Tuning a minibinder against an HNH homing endonuclease

The target is an HNH homing endonuclease: MDKGYFEKYLRYEPETGLLIWKVTLCSTAIAGNVAGTRSKKGYIQVQINKKRYYAHNIAWIISGGEIPSGYEVDHIDLDKANNKLENLRLSTKSQNQSNRGRQKNNKTGVKGVSICPQTGLYKARVMLHKKEYFCGRFKTLEEAKEAVIRKRTELHGKFARHN

The starting binder is: SEIDFAVWAQDELMIVFGRYMAANSRFEKSGTEADRARARDKLRRYVDALKDILAKARAQGDRSGRVQRLRARYRKFARLYRSQ

Structure prediction before any mutation:
Amino acid sequence: MDKGYFEKYLRYEPETGLLIWKVTLCSTAIAGNVAGTRSKKGYIQVQINKKRYYAHNIAWIISGGEIPSGYEVDHIDLDKANNKLENLRLSTKSQNQSNRGRQKNNKTGVKGVSICPQTGLYKARVMLHKKEYFCGRFKTLEEAKEAVIRKRTELHGKFARHN
Amino acid sequence: SEIDFAVWAQDELMIVFGRYMAANSRFEKSGTEADRARARDKLRRYVDALKDILAKARAQGDRSGRVQRLRARYRKFARLYRSQ
Repeated sequence: MDKGYFEKYLRYEPETGLLIWKVTLCSTAIAGNVAGTRSKKGYIQVQINKKRYYAHNIAWIISGGEIPSGYEVDHIDLDKANNKLENLRLSTKSQNQSNRGRQKNNKTGVKGVSICPQTGLYKARVMLHKKEYFCGRFKTLEEAKEAVIRKRTELHGKFARHN
Repeated sequence: SEIDFAVWAQDELMIVFGRYMAANSRFEKSGTEADRARARDKLRRYVDALKDILAKARAQGDRSGRVQRLRARYRKFARLYRSQ
């Protein structure tokens, strides 16, 4: 992915996490308008010259980030449309693929939250940089989701607190 | 379980940079002294974070292209901070 290529077509708006068209390419890509459409899986995708790109990757690259082999950009708050840099992190593909593969029958729809059909309790966990953090078991999906979000936010703030 | 230093450094730097960009955009809209001070503080924190990461890279003998790009970024934003 090439920062210079993306910057020819898009600018990144820091307050909103949005990508904005710098040039008009077609009726759905008009200069000044917000770029991207929401995919079925909830990600924002941007089409440039008949090729689709994830908006979170464009935001990361335009902002000077790199995506090493074996890694992908992931959303801390689990809102796949929230592409503010403070909400983005690198995560391993094998870690994410393993979790997603194990979750193909998962009824919760929330990353890191599974349900035990025997007890009805929601198990919450976070995977970060090849390490698993258990967040607890909860009576409701919402409680488990909040626990996942709180833990993800906590882990990504660690370096900034070593002042 | 191992955390790759280069990956961990990127995650932290992007959070700090994102806070600076948001504060700076708010200042550009408002023009207030309070927003200017907030943006300047966030810029300082970003410059300090870059400096700290580069010091760690130097201590590890890391001479990769990624470190060179981070050094260039440090120089750019340190100059921006001094100019304010």

All structures and outcomes here are computed predictions, and none has been confirmed by experiment.

Under G18→L, the predicted affinity of the binder drops steeply. G18, on the binder's first helix, only grazes target L85, and with leucine there the binder can no longer be placed reliably. Glycine has no side chain, so the likely problem is a lack of room. The starting sequence remains the template, the best design so far, on which each new mutant is built.

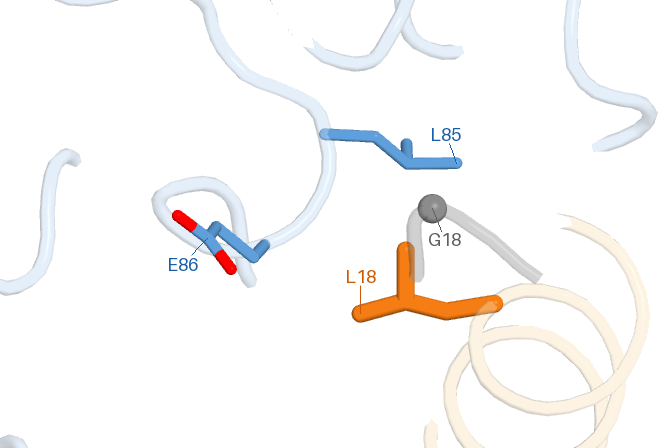
G18→L beside target L85 and E86, with the old residue in gray, the new one in orange and the target's residues in blue. In every panel, a dashed line is a polar contact in that particular model; the description keeps to bonds found in a majority of the models.

With R45→A, the binder is expected to bind about as avidly as before. R45, on the second helix, has no steady partner, and alanine only brushes target H162. Binder W8 gains contact with target H129, to no evident benefit. The arginine appears dispensable, and the template is unchanged.

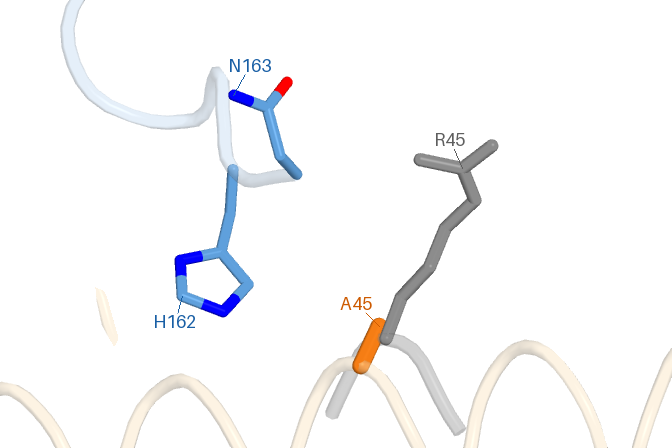
R45→A with target H162 and N163.

The sequence containing Q10→Y + R69→N is predicted to bind far more loosely. Binder Q10 rests against target W60, E66 and L90 and hydrogen-bonds to the E66 backbone, while R69, on the binder's third helix, forms a salt bridge with that same glutamate. The mutant has no dependable placement and is dropped. Tyrosine may be too bulky and asparagine lacks the positive charge, but the two effects cannot be separated.

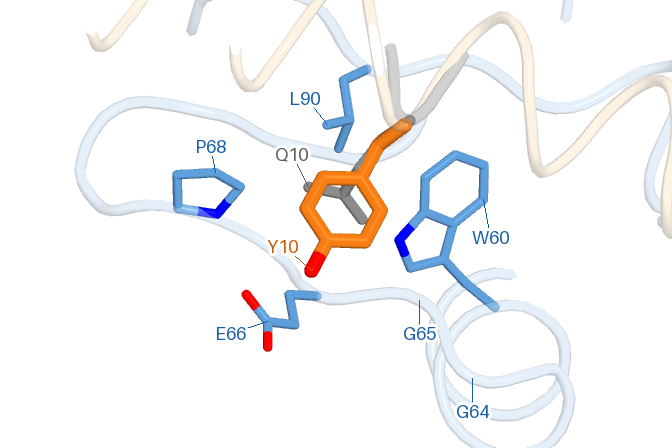
Q10→Y among target W60, E66, P68 and L90.

The D11→L variant is modelled as engaging the target much less strongly than the template does. Binder D11 lies against target R89 and H156 and hydrogen-bonds to target H129 and the L90 backbone. Leucine leaves the binding mode uncertain, plausibly because its side chain cannot form hydrogen bonds. The swap is not kept.

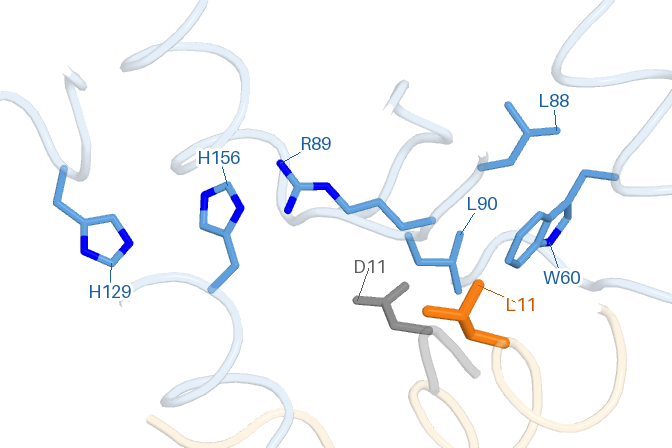
D11→L with target R89, L90, H129 and H156.

According to the prediction, the R19→A + R69→P variant binds worse than the template. Binder R19 only skims target A160, whereas R69 pairs with target E66. Proline removes that charge and may distort the third helix, making it the likelier culprit, though the mutant's position is too uncertain to tell. Neither swap is retained.

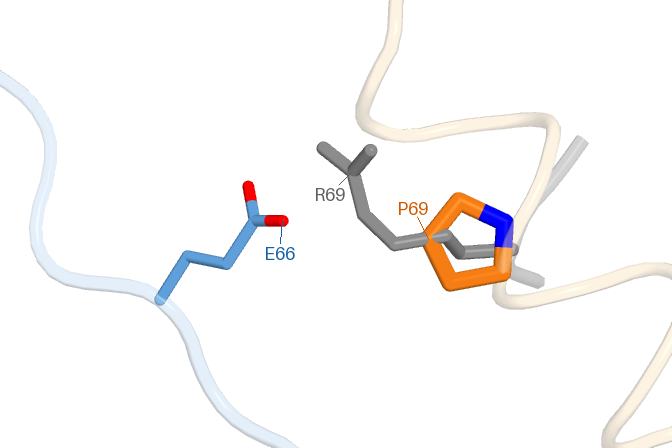
R69→P beside target E66.

Under I3→S + A22→E, computed affinity falls sharply. Binder I3 has no consistent contact, and A22 lightly touches target P14 and E15. A glutamate might crowd this loop or be repelled by E15, but the mutant has no trustworthy placement and serine could share the blame. The template stands.

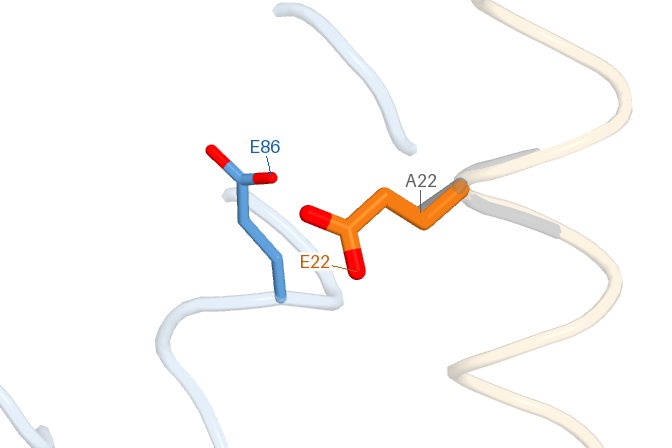
A22→E with target E86, the old binder overlaid on the new pose.

With K56→S, the binder is predicted to hold the target much as before. Neither residue makes steady contact from this second-helix position. Elsewhere, binder Q10 gains a hydrogen bond to target W60 and binder R19 a salt bridge to target E86, while binder E12 leaves target A160. These adjustments bring no net advantage, and serine is not adopted.

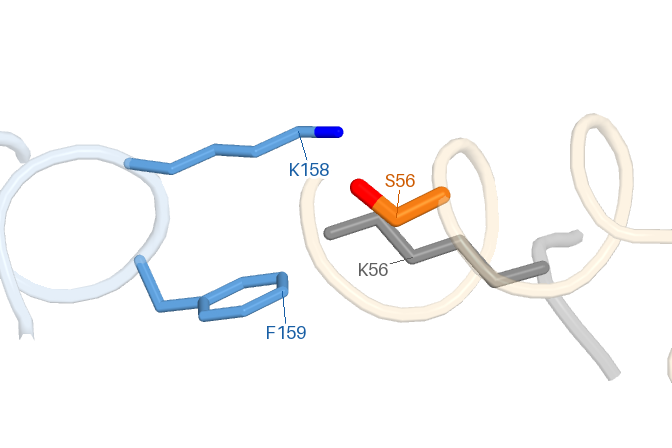
K56→S with target K158 and F159.

The sequence containing I3→H + G18→L binds far more loosely in the prediction. As with G18→L alone, no convincing arrangement emerges. Leucine near target L85 is enough to account for the loss, so this discarded mutant says little about histidine at position 3.

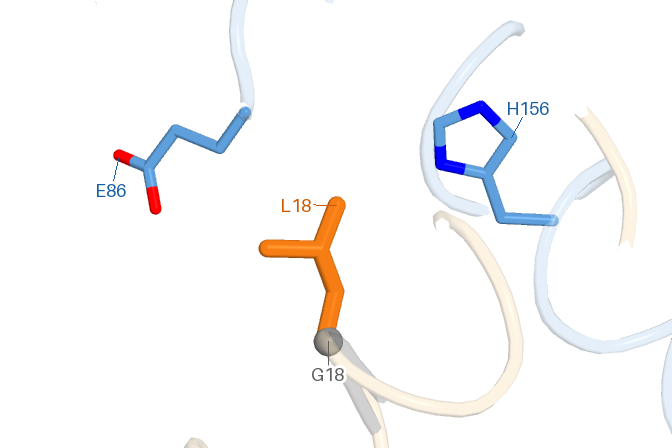
G18→L with target E86 and H156, the old binder overlaid on the new pose.

The M21→L + S25→R variant is expected to engage the target less strongly than the template. Binder M21 leans on target P14, and binder S25 hydrogen-bonds to target E15. Although arginine complements glutamate in charge, the mutant cannot be positioned with confidence and is set aside. This loop may prefer a short serine, a flexible methionine, or both.

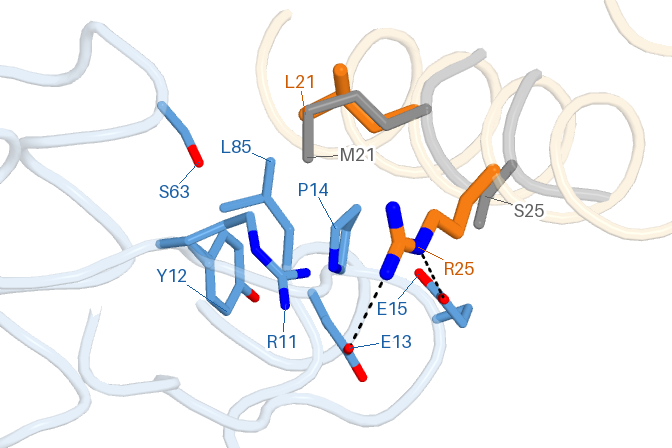
M21→L + S25→R near target Y12, P14, E15 and L85.

According to the prediction, the I53→L + R66→E variant binds worse than the template. Binder I53 has no steady partner, but R66 forms a salt bridge with target E66. Reversing the charge could turn attraction into repulsion, although the paired swap and an uncertain binding mode leave that unproven. Both swaps are left behind.

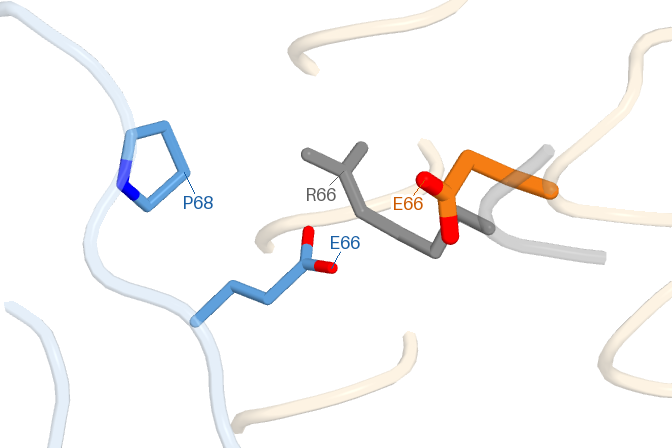
R66→E with target E66 and P68.

Under D11→N, predicted affinity rises steeply, and this mutant becomes the template. Asparagine keeps the contact with target R89 and the hydrogen bond to the L90 backbone, and now packs against L90 too, while giving up target H129 and H156. The binder shifts: its Q10 hydrogen-bonds to target W60, its R19 pairs with target E86, and its W8, E12 and I15 release target F159, A160 and H156. Taken with the leucine result, this suggests that the site favors a side chain that is neutral yet still able to hydrogen-bond.

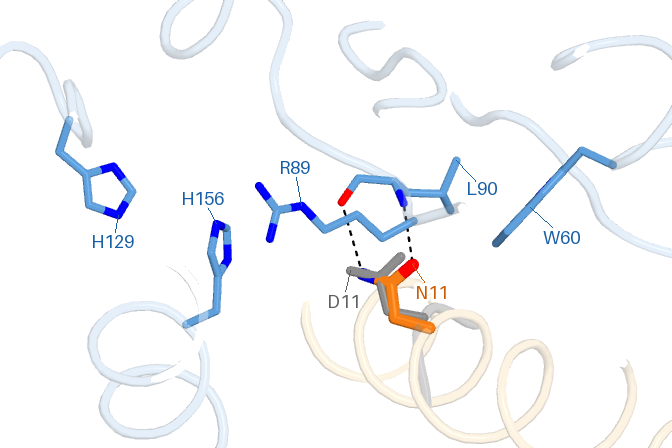
D11→N with target W60, R89, L90, H129 and H156.

With I15→P + K56→L, the binder is expected to bind more avidly, and both swaps join the template. Proline keeps isoleucine's contact with target E86, while leucine reaches target F159, a natural hydrophobic partner. As the binder moves, its W8 returns to F159 and its R73 hydrogen-bonds to the backbone of target S63, though R19 loses its salt bridge. Proline usually strains a helix, and whether it helps here or is merely tolerated is unresolved.

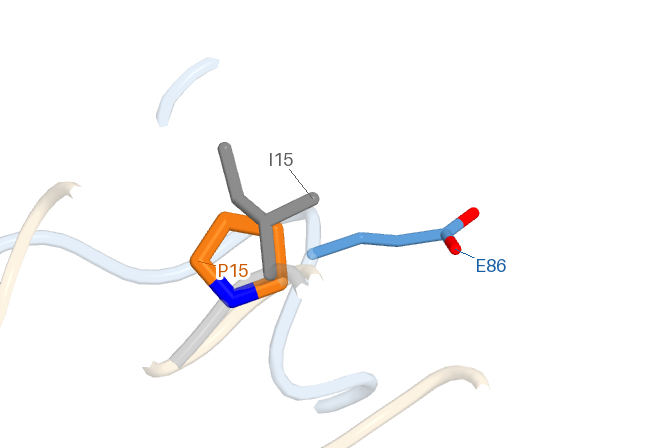
I15→P beside target E86, the old binder overlaid on the new pose.

The sequence containing D48→W + Q60→P binds with about the same computed tightness. On the binder's second helix, D48 has no steady contact and Q60 only grazes target H129. Neither replacement engages the target, which probably explains why even a large tryptophan adds nothing. The template stays as it is.

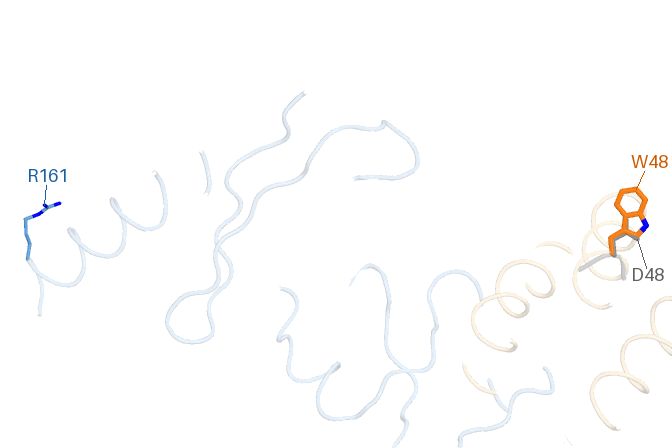
D48→W with target R161.

The F5→H + I53→V variant is modelled as engaging the target about as strongly as the template. It loses the packing of binder F5 against target H129 and the faint touch of binder I53 on target F159, along with the recently regained contacts of W8 and R73. These interactions seem to contribute little. The swaps are not carried forward.

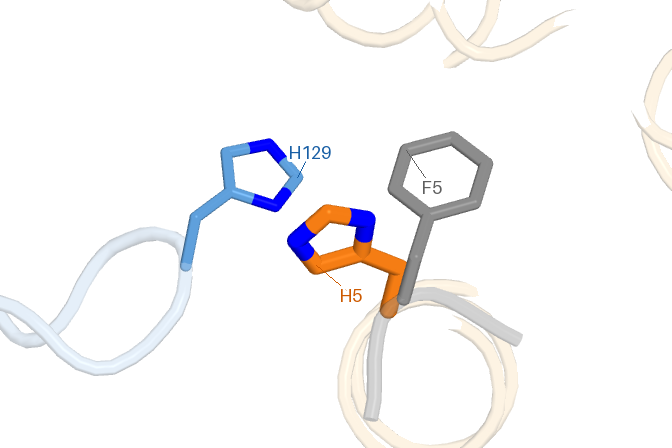
F5→H beside target H129.

According to the prediction, the V16→L + R66→F variant binds better than the template, and it takes over that role. Binder V16 merely brushes target N163, and leucine has no steady contact. By now binder R66 only skims target E66, as does phenylalanine, so there is no salt bridge to lose. The binder resettles, restoring the bridge from its R19 to target E86 and laying its R26 against target E15, while its W8 leaves target F159. Contacts at the swapped positions do not explain the gain, and neither swap can be credited alone.

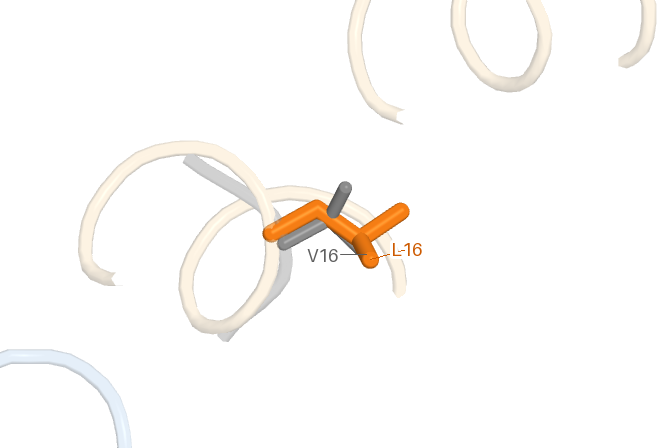
V16→L, with the old binder overlaid on the new pose and no target residue close enough to draw.

Under R19→Y + Q60→W, predicted affinity hardly moves. Tyrosine trades the salt bridge with target E86 for packing against E86 and N163 and a hydrogen bond to N163, perhaps an even exchange. Tryptophan loses glutamine's glancing contact with target K111 and R152. The binder shifts, but the template is not replaced.

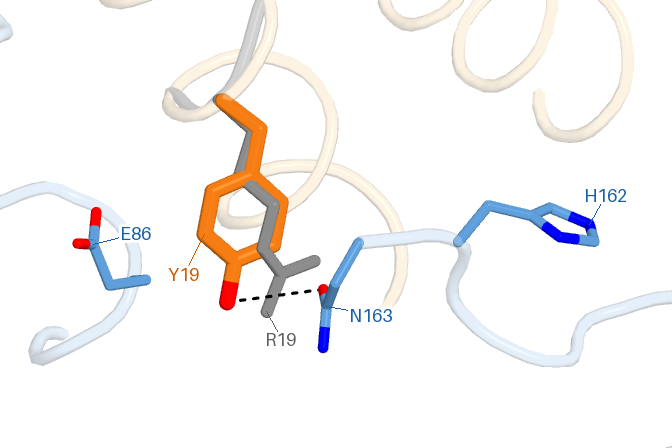
R19→Y with target E86, H162 and N163, the old binder overlaid on the new pose.

With A72→P, the binder is expected to bind much as before. Neither residue steadily touches the target from this third-helix position. The binder moves and its M14 meets target S63, but proline appears only to be tolerated and is not taken up.

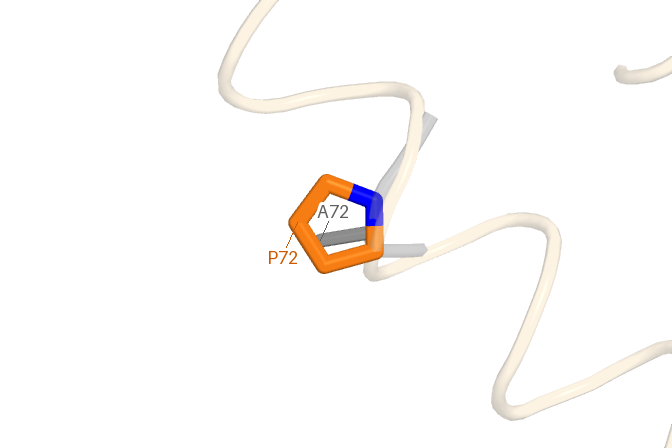
A72→P, with the old binder overlaid on the new pose and no target residue close enough to draw.

The sequence containing R19→K + R58→Q is predicted to bind with essentially unchanged tightness. Lysine keeps the positive charge but loses the salt bridge to target E86, and binder position 58 has no steady contact either way. Like the tyrosine mutant, this suggests that the bridge is optional. The template is retained.

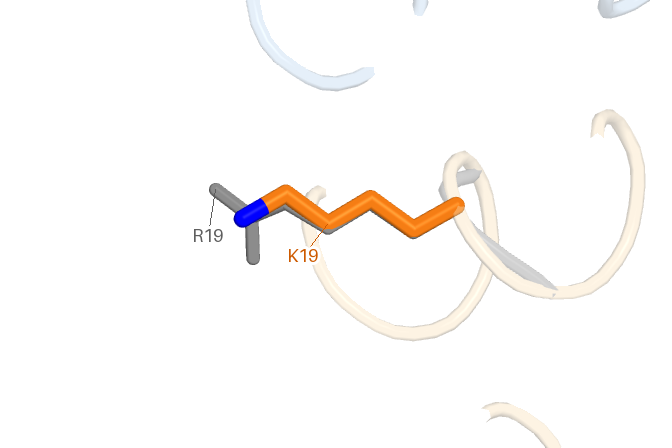
R19→K, with the old binder overlaid on the new pose and no target residue close enough to draw.

The best design overall carries D11→N + I15→P + V16→L + K56→L + R66→F and is predicted to bind far better than the start, with a confidently modelled interface: SEIDFAVWAQNELMPLFGRYMAANSRFEKSGTEADRARARDKLRRYVDALKDILALARAQGDRSGFVQRLRARYRKFARLYRSQ

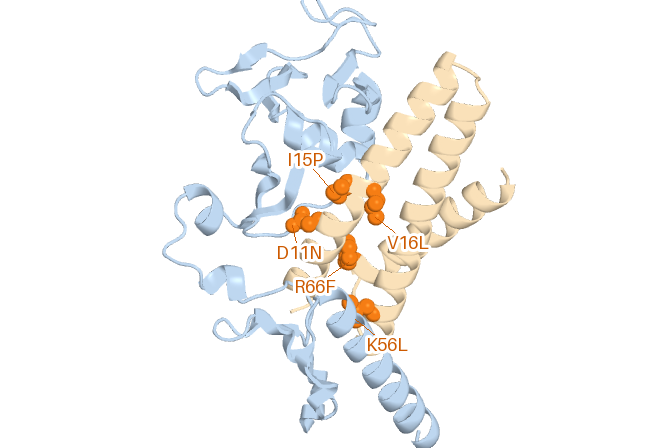
The final complex, with the target in pale blue, the binder in pale orange and side chains that differ from the start as orange spheres.

The predictions favor a binder whose first helix carries most of the interface. At its center they favor neutral amides, Q10 and N11, which hydrogen-bond to the target backbone at E66 and L90, with Q10 also bonding to target W60. Asparagine at 11 is the only swap shown to help on its own. Hydrophobic binder side chains flank this center: I3 and V7 on target Y71, M14 on target W60 and L85, F17 on target S63, and M21 on target Y12, P14 and L85.

The target's acidic loops are met by polar and positive groups. Binder S25, R26 and K29 surround target E15, while on the third helix R69 pairs with target E66 and R73 bonds to the backbone of target S63. Binder P15 with L56, and L16 with F66, are supported only as pairs, and position 19 accepts arginine, lysine or tyrosine.

The predictions favor keeping glycine at binder position 18 and avoiding leucine there or at 11. Less certainly, since these swaps come in pairs, they disfavor tyrosine at 10, glutamate at 22 or 66, leucine at 21 together with arginine at 25, and the loss of R69. Large side chains that do not reach the target, such as tryptophan at 48 or 60, bring no predicted gain.